# A minibinder against an aspartate/glutamate racemase family protein

The target, an aspartate/glutamate racemase family protein from Gammaproteobacteria, presents a surface of largely nonpolar strands flanked by helices bearing aromatic, aliphatic and charged side chains. An 87-residue minibinder covers it, laying a strand alongside the target's and a helix on either side.

Target sequence: MKKLGLLGGMSWESTVSYYQAINRGINTRLGGLHSAPLIISSVDFAHIERLQHKGEWDKTADILIREAKYLEAA

Starting binder: SSVADVVRRLLTGNAPDDPEERREWQRGLPVTVMLVAGDELVIVHRAPLLRAHVSIDGEERTIPLASASEFRDVAIRVLLEFLDRIV

Co-folded model of the target and the binder:
Amino acid sequence: MKKLGLLGGMSWESTVSYYQAINRGINTRLGGLHSAPLIISSVDFAHIERLQHKGEWDKTADILIREAKYLEAA
Amino acid sequence: SSVADVVRRLLTGNAPDDPEERREWQRGLPVTVMLVAGDELVIVHRAPLLRAHVSIDGEERTIPLASASEFRDVAIRVLLEFLDRIV
């Protein structure tokens, strides 16, 4: 199974739920002690929220795309 | 890259037609983006839309939400569906 990348931090509380769901989902399917091989990029929500509040959606996209490319390259 | 195009399209597309909703949509309503395995799974929710926008291997679909608070449960359901494809 290839390593997964999870882009989160919007919010970190929700990201915890996604992390749990991925690991539990992998374990249910593979059994034993299997878990998800995973890298998480958790952005600073204050930065994202500020851009969202100002309507700077292209800048928000640029940040998230950069993080997604880092995860893809890992 | 297709990941860049998918993220930008899902994040900035689907603006509401109503001018008042569009203004609120632009002014800082919460957005959630989740990516798993690069562009193989992208999930975006942008209030006030009662819709989650999903791309799995470039195939896009829109999932209706009963409320904005339903998004996390829907995202988890899509995640589990995606895991069936890769396990």

All structures and all shifts in binding described here are computed, and none has been checked by measurement. Each mutant is made from, and compared with, the best binder so far, called the parent. Residues belong to the binder unless marked as the target's.

## R27A and V33I

R27, in the second helix, grazes target Q52 and H53, and V33, in the first strand, rests on target L64. There is reason to expect that R27A with V33I leaves binding about the same, and the parent stays. A27 remains peripheral, while I33 leaves target L64 and only brushes target L7 and M10. Neither original side chain seems essential.

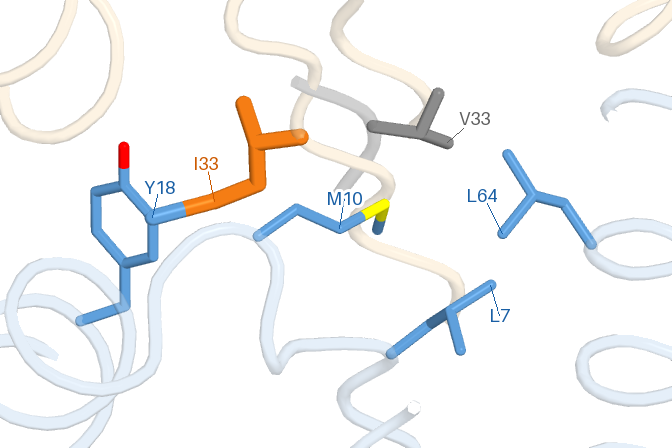
V33I beside target L7, M10, Y18 and L64, with the old side chain gray, the new one orange and target residues blue. Each close-up shows one of several predicted models, with close polar atoms joined by dashes; a bond that most other predictions lack is treated as absent in the text.

## R46Q and I76E

R46, in the second strand, lies against target W57, and I76, in the third helix, against target Y18 and A21. The predicted affinity of the mutant roughly equals the parent's, and it is set aside. Q46 nearly loses the tryptophan, but E76 keeps both partners, perhaps because glutamate's methylene groups can supply the packing.

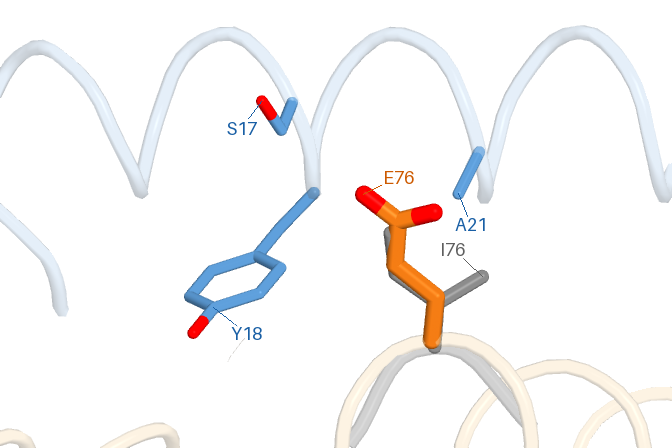
I76E with target S17, Y18 and A21.

## V33I, R46L, L80N and L83W

V33 and R46 meet target L64 and W57, respectively. In the third helix, L80 makes a backbone hydrogen bond with target R29, and L83 nestles against target G25, I26 and R29. In this mutant the modelled interaction is greatly weakened. I33 shifts to target L6 and Y18, L46 disengages, N80 scarcely reaches target R29, and W83 spreads onto target I22. The bulky indole may displace the helix, though any of the changes could contribute.

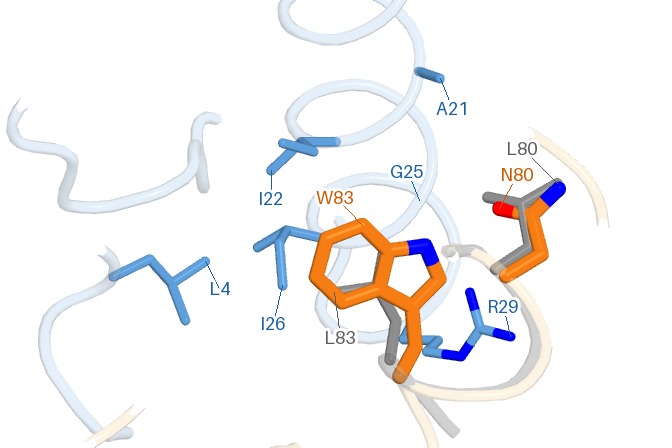
L83W and L80N near target I22, G25, I26 and R29.

## Q26F, M34K, D39N and R72Y

Q26 has a backbone hydrogen bond with target W57, M34 lies on target L6 and Y18, loop residue D39 is free, and R72 covers target S14, S17 and Y18. With these changes, predicted binding worsens. F26 trades the bond for packing, N39 stays free, Y72 loses target S14, and K34 only skims target L6. A charge on the nonpolar strand is a plausible cost.

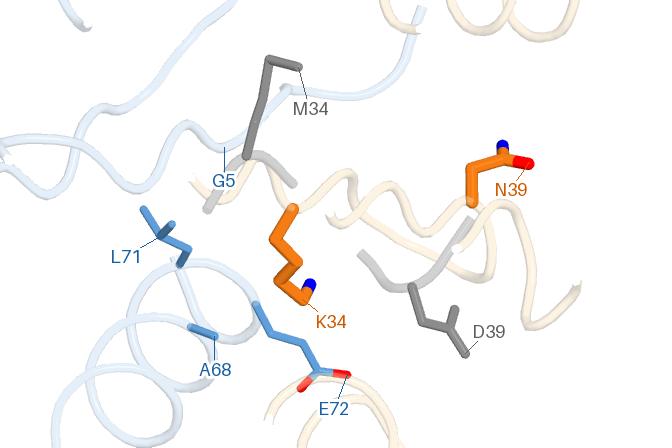
M34K and D39N near target G5, A68, L71 and E72, with the old binder laid onto the new pose.

## L49G and L80N

L49 sits in a loop without a lasting target contact, and L80 bonds to target R29 through the backbone. The pair appears to boost computed binding, and this mutant becomes the parent. N80 keeps the backbone bond and adds another hydrogen bond to the arginine, a natural partner for an amide oxygen. That bond is absent in the earlier mutant containing W83, so it seems to depend on its surroundings. G49 touches nothing but may help indirectly.

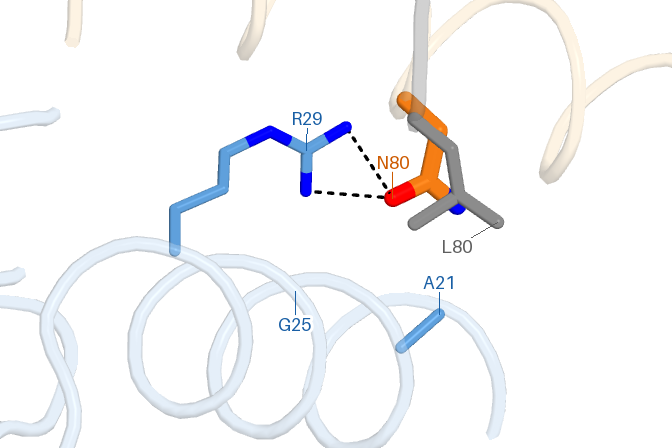
L80N with target A21, G25 and R29.

## R8S, Q26E, V33I and R72Y

R8, in the first helix, forms salt bridges with target D58 and D62. Q26 now rests on target W57 and V33 on target Y18, while R72 hydrogen-bonds to target S14. The predicted direction for binding is downward, and the parent stays. S8 cannot reach the carboxylates, I33 leaves target Y18, and Y72 loses the serine bond, although E26 holds its place. The missing polar links probably account for part of the decline.

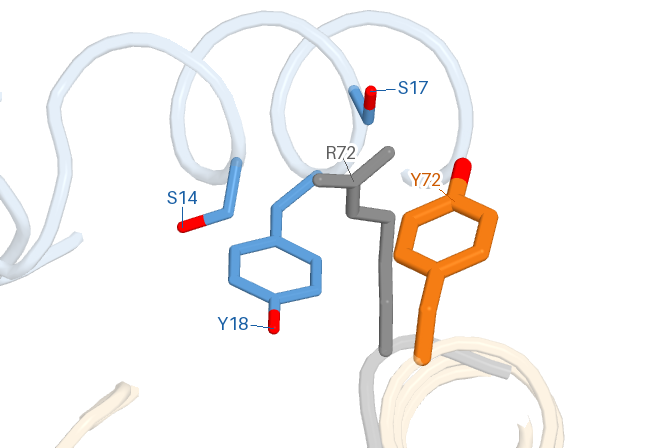
R72Y with target S14, S17 and Y18.

## D39N and A75L

D39 just reaches target K2, and A75, in the third helix, sits against target Y18. These changes are expected to make binding weaker. N39 remains marginal and L75 still meets the tyrosine, but I76 loses that ring and R72 loses target S17. Leucine may prop the helix away where alanine allows close approach.

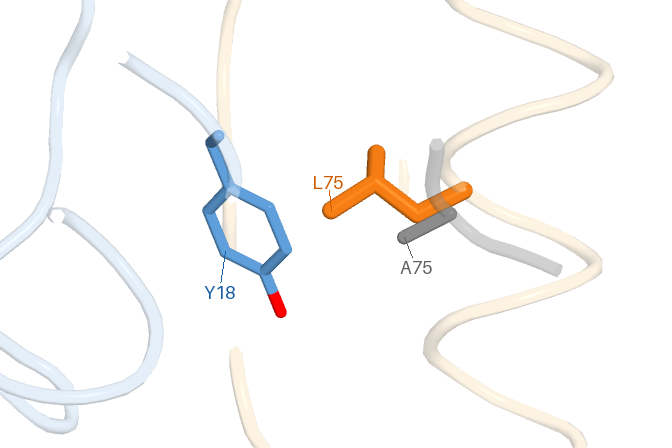
A75L against target Y18.

## A37L, R72M, L83Y and D84K

A37 skirts target K2, K3 and L4. R72 bonds to target S14, L83 lies on target G25, I26 and R29, and D84 pairs with that arginine's charge. The mutant's predicted affinity trails the parent's by far. No reliable bound arrangement emerges, so new contacts cannot be assigned. Lysine facing arginine and extra bulk at position 83 are possible causes.

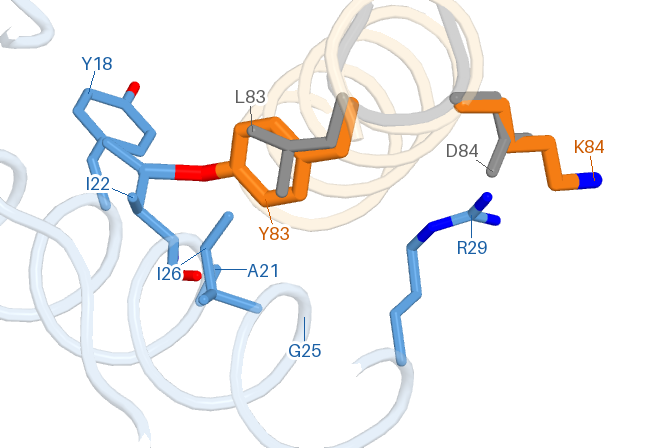
L83Y and D84K with target I22, G25, I26 and R29.

## L83F and D84N

L83 lies over target G25, I26 and R29, beside the salt bridge from D84 to that arginine. In this mutant the computed interaction is sharply weakened. F83 leaves the glycine and reaches target M1 and L4, N84 offers only a neutral hydrogen bond, and L79 loses target I22. Altered packing and lost charge pairing may compound each other.

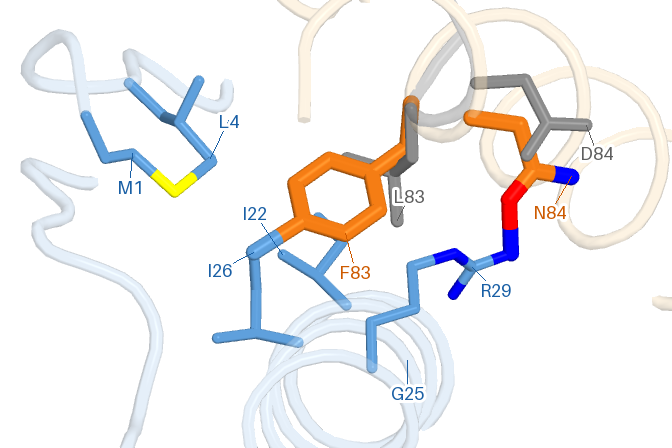
L83F and D84N among target M1, L4, G25, I26 and R29.

## R72T and A75L

R72 spans target S14, S17 and Y18, and A75 abuts the same tyrosine. Here predicted binding worsens greatly. T72 retains only a faint contact with the ring, and L75 again meets it while I76 loses it. Both A75L mutants thus show the same disturbance, and a threonine too short to reach the serines probably adds to it.

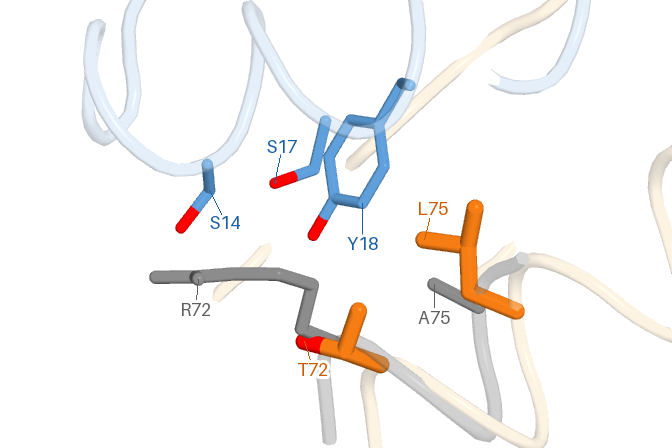
R72T and A75L with target S14, S17 and Y18.

## V7A and T12D

In the first helix, V7 touches target I65 and T12 touches target W57. The changes appear to compromise modelled binding. A7 hardly reaches its partner, D12 has none, and R8 loses its salt bridge to target D58. The helix seems to shift, perhaps through reduced nonpolar contact and repulsion between D12 and the target's acidic residues.

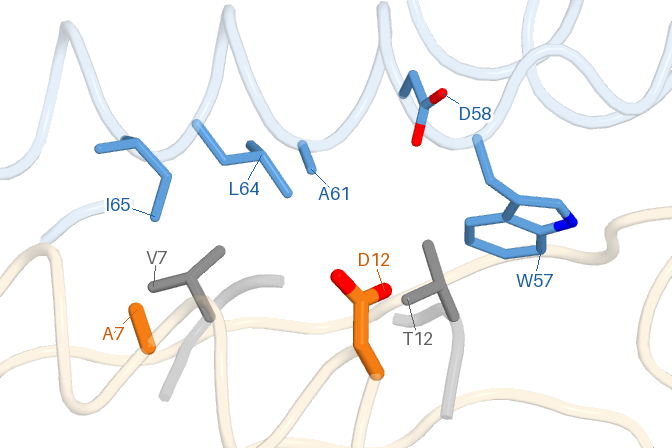
V7A and T12D facing target W57, D58, A61, L64 and I65.

## V3S, L11V, L35E and L83F

V3 grazes target A68 and E72, and L11 covers target T60, A61 and L64. L35 rests on target L6 and I22, and L83 on target G25, I26 and R29. The computed trend in binding is downward. S3 bonds to target E72, V11 exchanges target L64 for W57, and F83 adds target I22. E35 takes over backbone pairing with the target strand but approaches the like charge of target E72, a probable penalty.

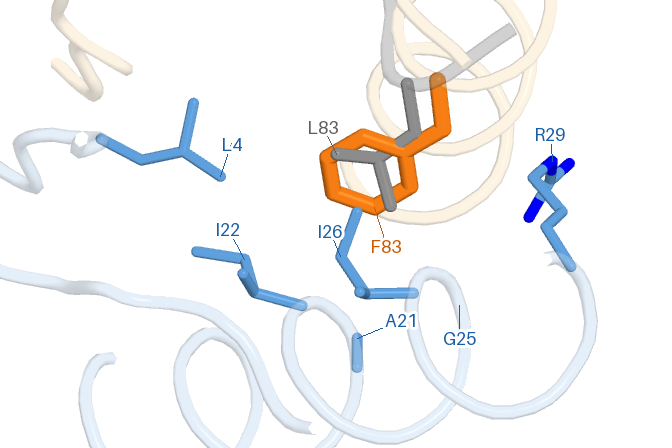
L83F with target I22, G25, I26 and R29.

## V31I and G49L

V31, in the first strand, brushes target M10, while G49 is out of contact. There is reason to expect weaker binding from this pair. I31 engages target Q52 and W57 and the restored L49 stays free, but Q26 and P30 lose those same target residues. The contacts give no clear explanation, though the result fits an indirect benefit from G49.

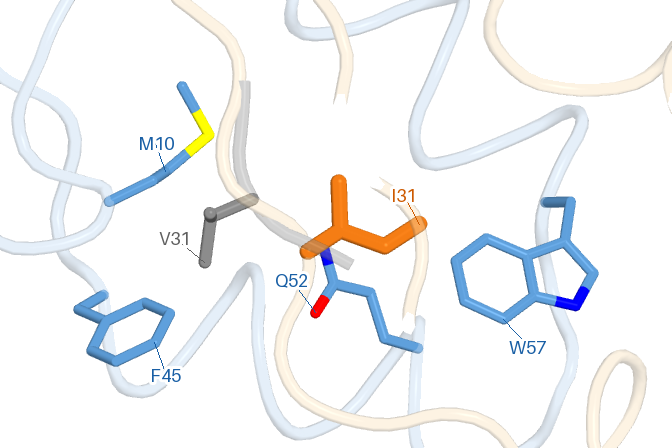
V31I with target M10, F45, Q52 and W57.

## T12S, V33I, M34V and F71N

T12 touches target W57, V33 meets target Y18, and F71 grazes that tyrosine. M34 pairs backbones with target L7 and contacts target A68. The mutant's expected affinity falls below the parent's. I33 and the backbone pairing hold, but S12, V34 and N71 give up the tryptophan, alanine and tyrosine, respectively, and N80 loses its added bond. Several small losses may accumulate.

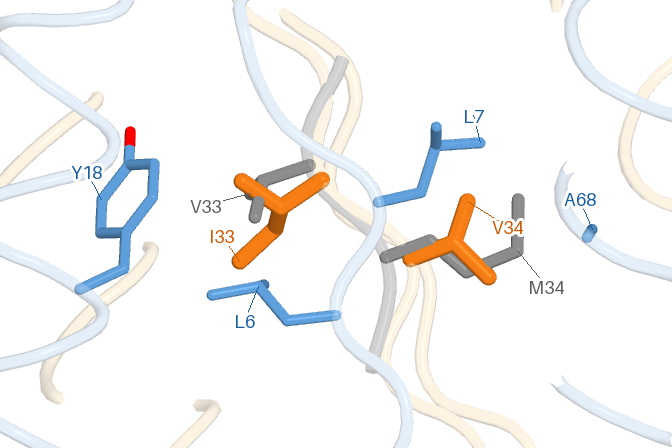
M34V and V33I with target L6, L7, Y18 and A68.

## M34A and R72E

M34 contacts target L7 and A68, and R72 hydrogen-bonds to target S14 while lying on target S17 and Y18. In this mutant the predicted interaction is strengthened, and both changes pass to a new parent. A34 preserves the backbone pairing with target L7, which needs no long side chain. E72 bonds to both serines and still covers the tyrosine. A carboxylate accepting bonds from two hydroxyls is the likely gain, although neither change is tested alone.

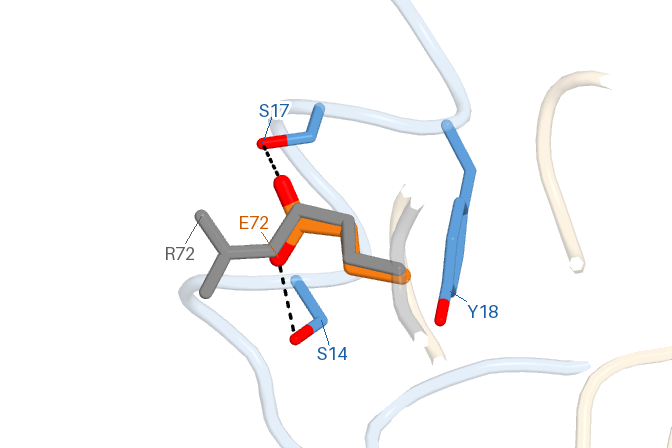
R72E with target S14, S17 and Y18.

## V7L and R46P

V7 rests on target I65, and R46 no longer has a stable partner. Modelled binding worsens, so the parent stays. L7 keeps the isoleucine contact and P46 touches nothing, while W25 loses target W57 and P30 loses target Q52. Proline, lacking a backbone NH, may distort the second strand.

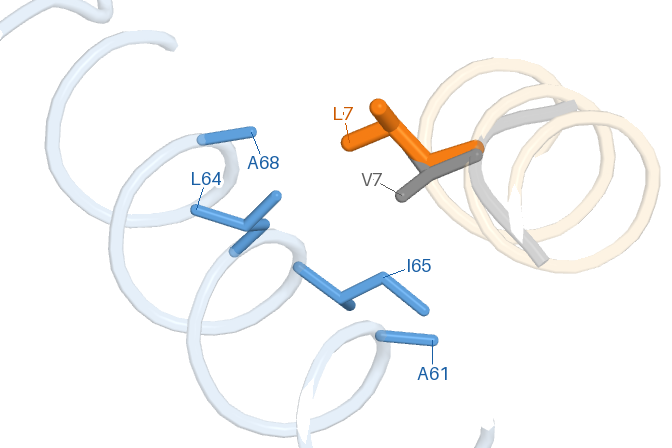
V7L with target A61, L64, I65 and A68.

## Q26I, A34N, L83R and V87A

Q26 meets target W57, A34 pairs with target L7, L83 occupies its site at target G25, I26 and R29, and terminal V87 covers target M1, R29 and L30. These changes appear to compromise predicted binding severely. I26 adds target Q52 and H53, but N34 loses the strand pairing and A87 nearly disengages. R83 brings a positive charge beside target R29, which probably adds repulsion to these losses.

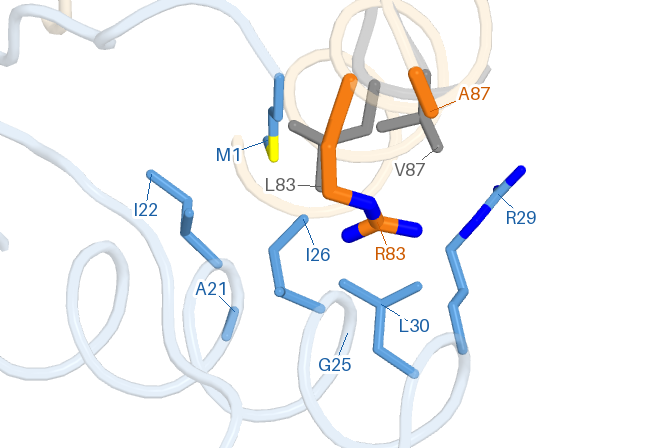
L83R and V87A near target M1, G25, I26, R29 and L30.

## V7L, V31S, E40R and L41S

V7 touches target I65, and V31 now lies on target M10 and F45. E40 and L41, in the second strand, make no lasting target contact. The predicted direction is upward, and all four changes enter the new parent. L7 reaches both target L64 and I65, S31 largely withdraws, and R40 and S41 stay free. Fuller nonpolar packing may help, but V7L also occurs in the unfavorable R46P mutant, so its own share is uncertain.

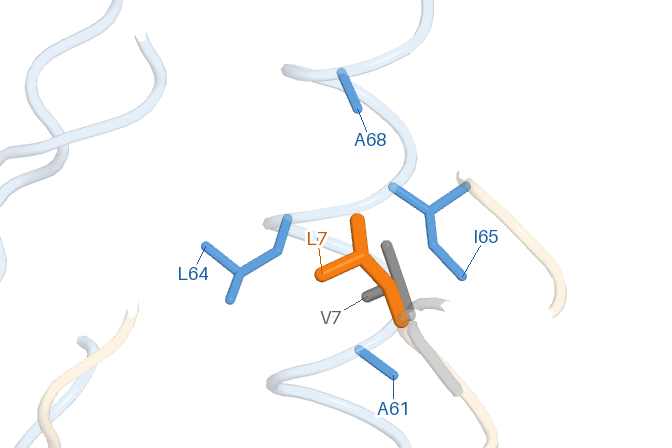
V7L beside target A61, L64, I65 and A68.

## V33F and L83Y

V33 lies on target Y18, and L83 on target G25, I26 and R29. The mutant is expected to bind far more weakly, and the parent stands. F33 keeps the tyrosine. Y83 bonds to the backbone of target A21 and I22 but leaves target I26, and N80 loses its added bond. A ring again seems to fit poorly over the target's glycine, though F33 may share the cost.

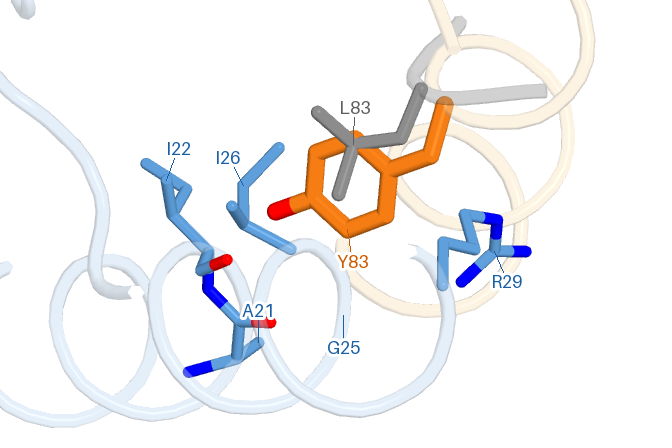
L83Y with target A21, I22, G25, I26 and R29.

## The resulting binder and what the target favors

The best design carries V7L, V31S, M34A, E40R, L41S, L49G, R72E and L80N. It is predicted to bind far better than the starting binder, with a confidently modelled interface.

Final binder: SSVADVLRRLLTGNAPDDPEERREWQRGLPSTVALVAGDRSVIVHRAPGLRAHVSIDGEERTIPLASASEFEDVAIRVLNEFLDRIV

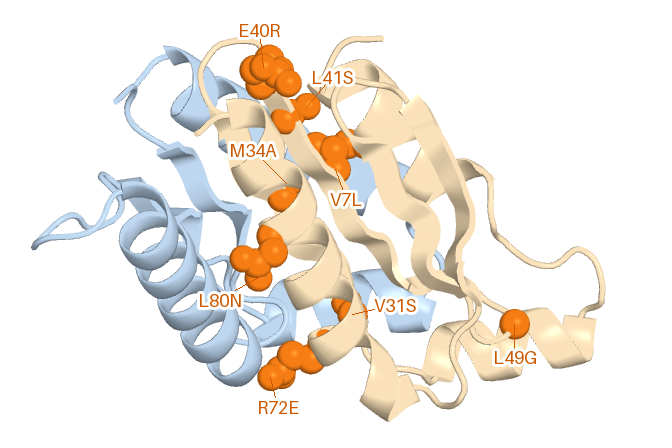
The whole final complex, with the target pale blue, the binder pale orange and the side chains that differ from the start as orange spheres.

On the first helix, the predictions favor aliphatic residues at positions 7 and 11 against the target patch around L64 and I65, arginine at 8 for target D58 and D62, and threonine at 12 beside target W57. In the first strand, they favor backbone pairing from positions 34 and 36 to target L7 and G5, with alanine sufficient at 34 and leucine at 35 covering target L6 and I22.

On the third helix, they favor glutamate at 72 for target S14 and S17, and a small residue at 75 against target Y18. Around target R29, the preferred set is asparagine at 80, leucine at 83, aspartate at 84 and valine at 87.

Every mutant that replaces L83, whether with a ring or with arginine, has weaker predicted binding. The predictions also argue against bulk at 75, charges at 34 or 35, positive charge near target R29 and proline at 46. Because the changes come in groups, these preferences are inferences, firmest where several mutants agree.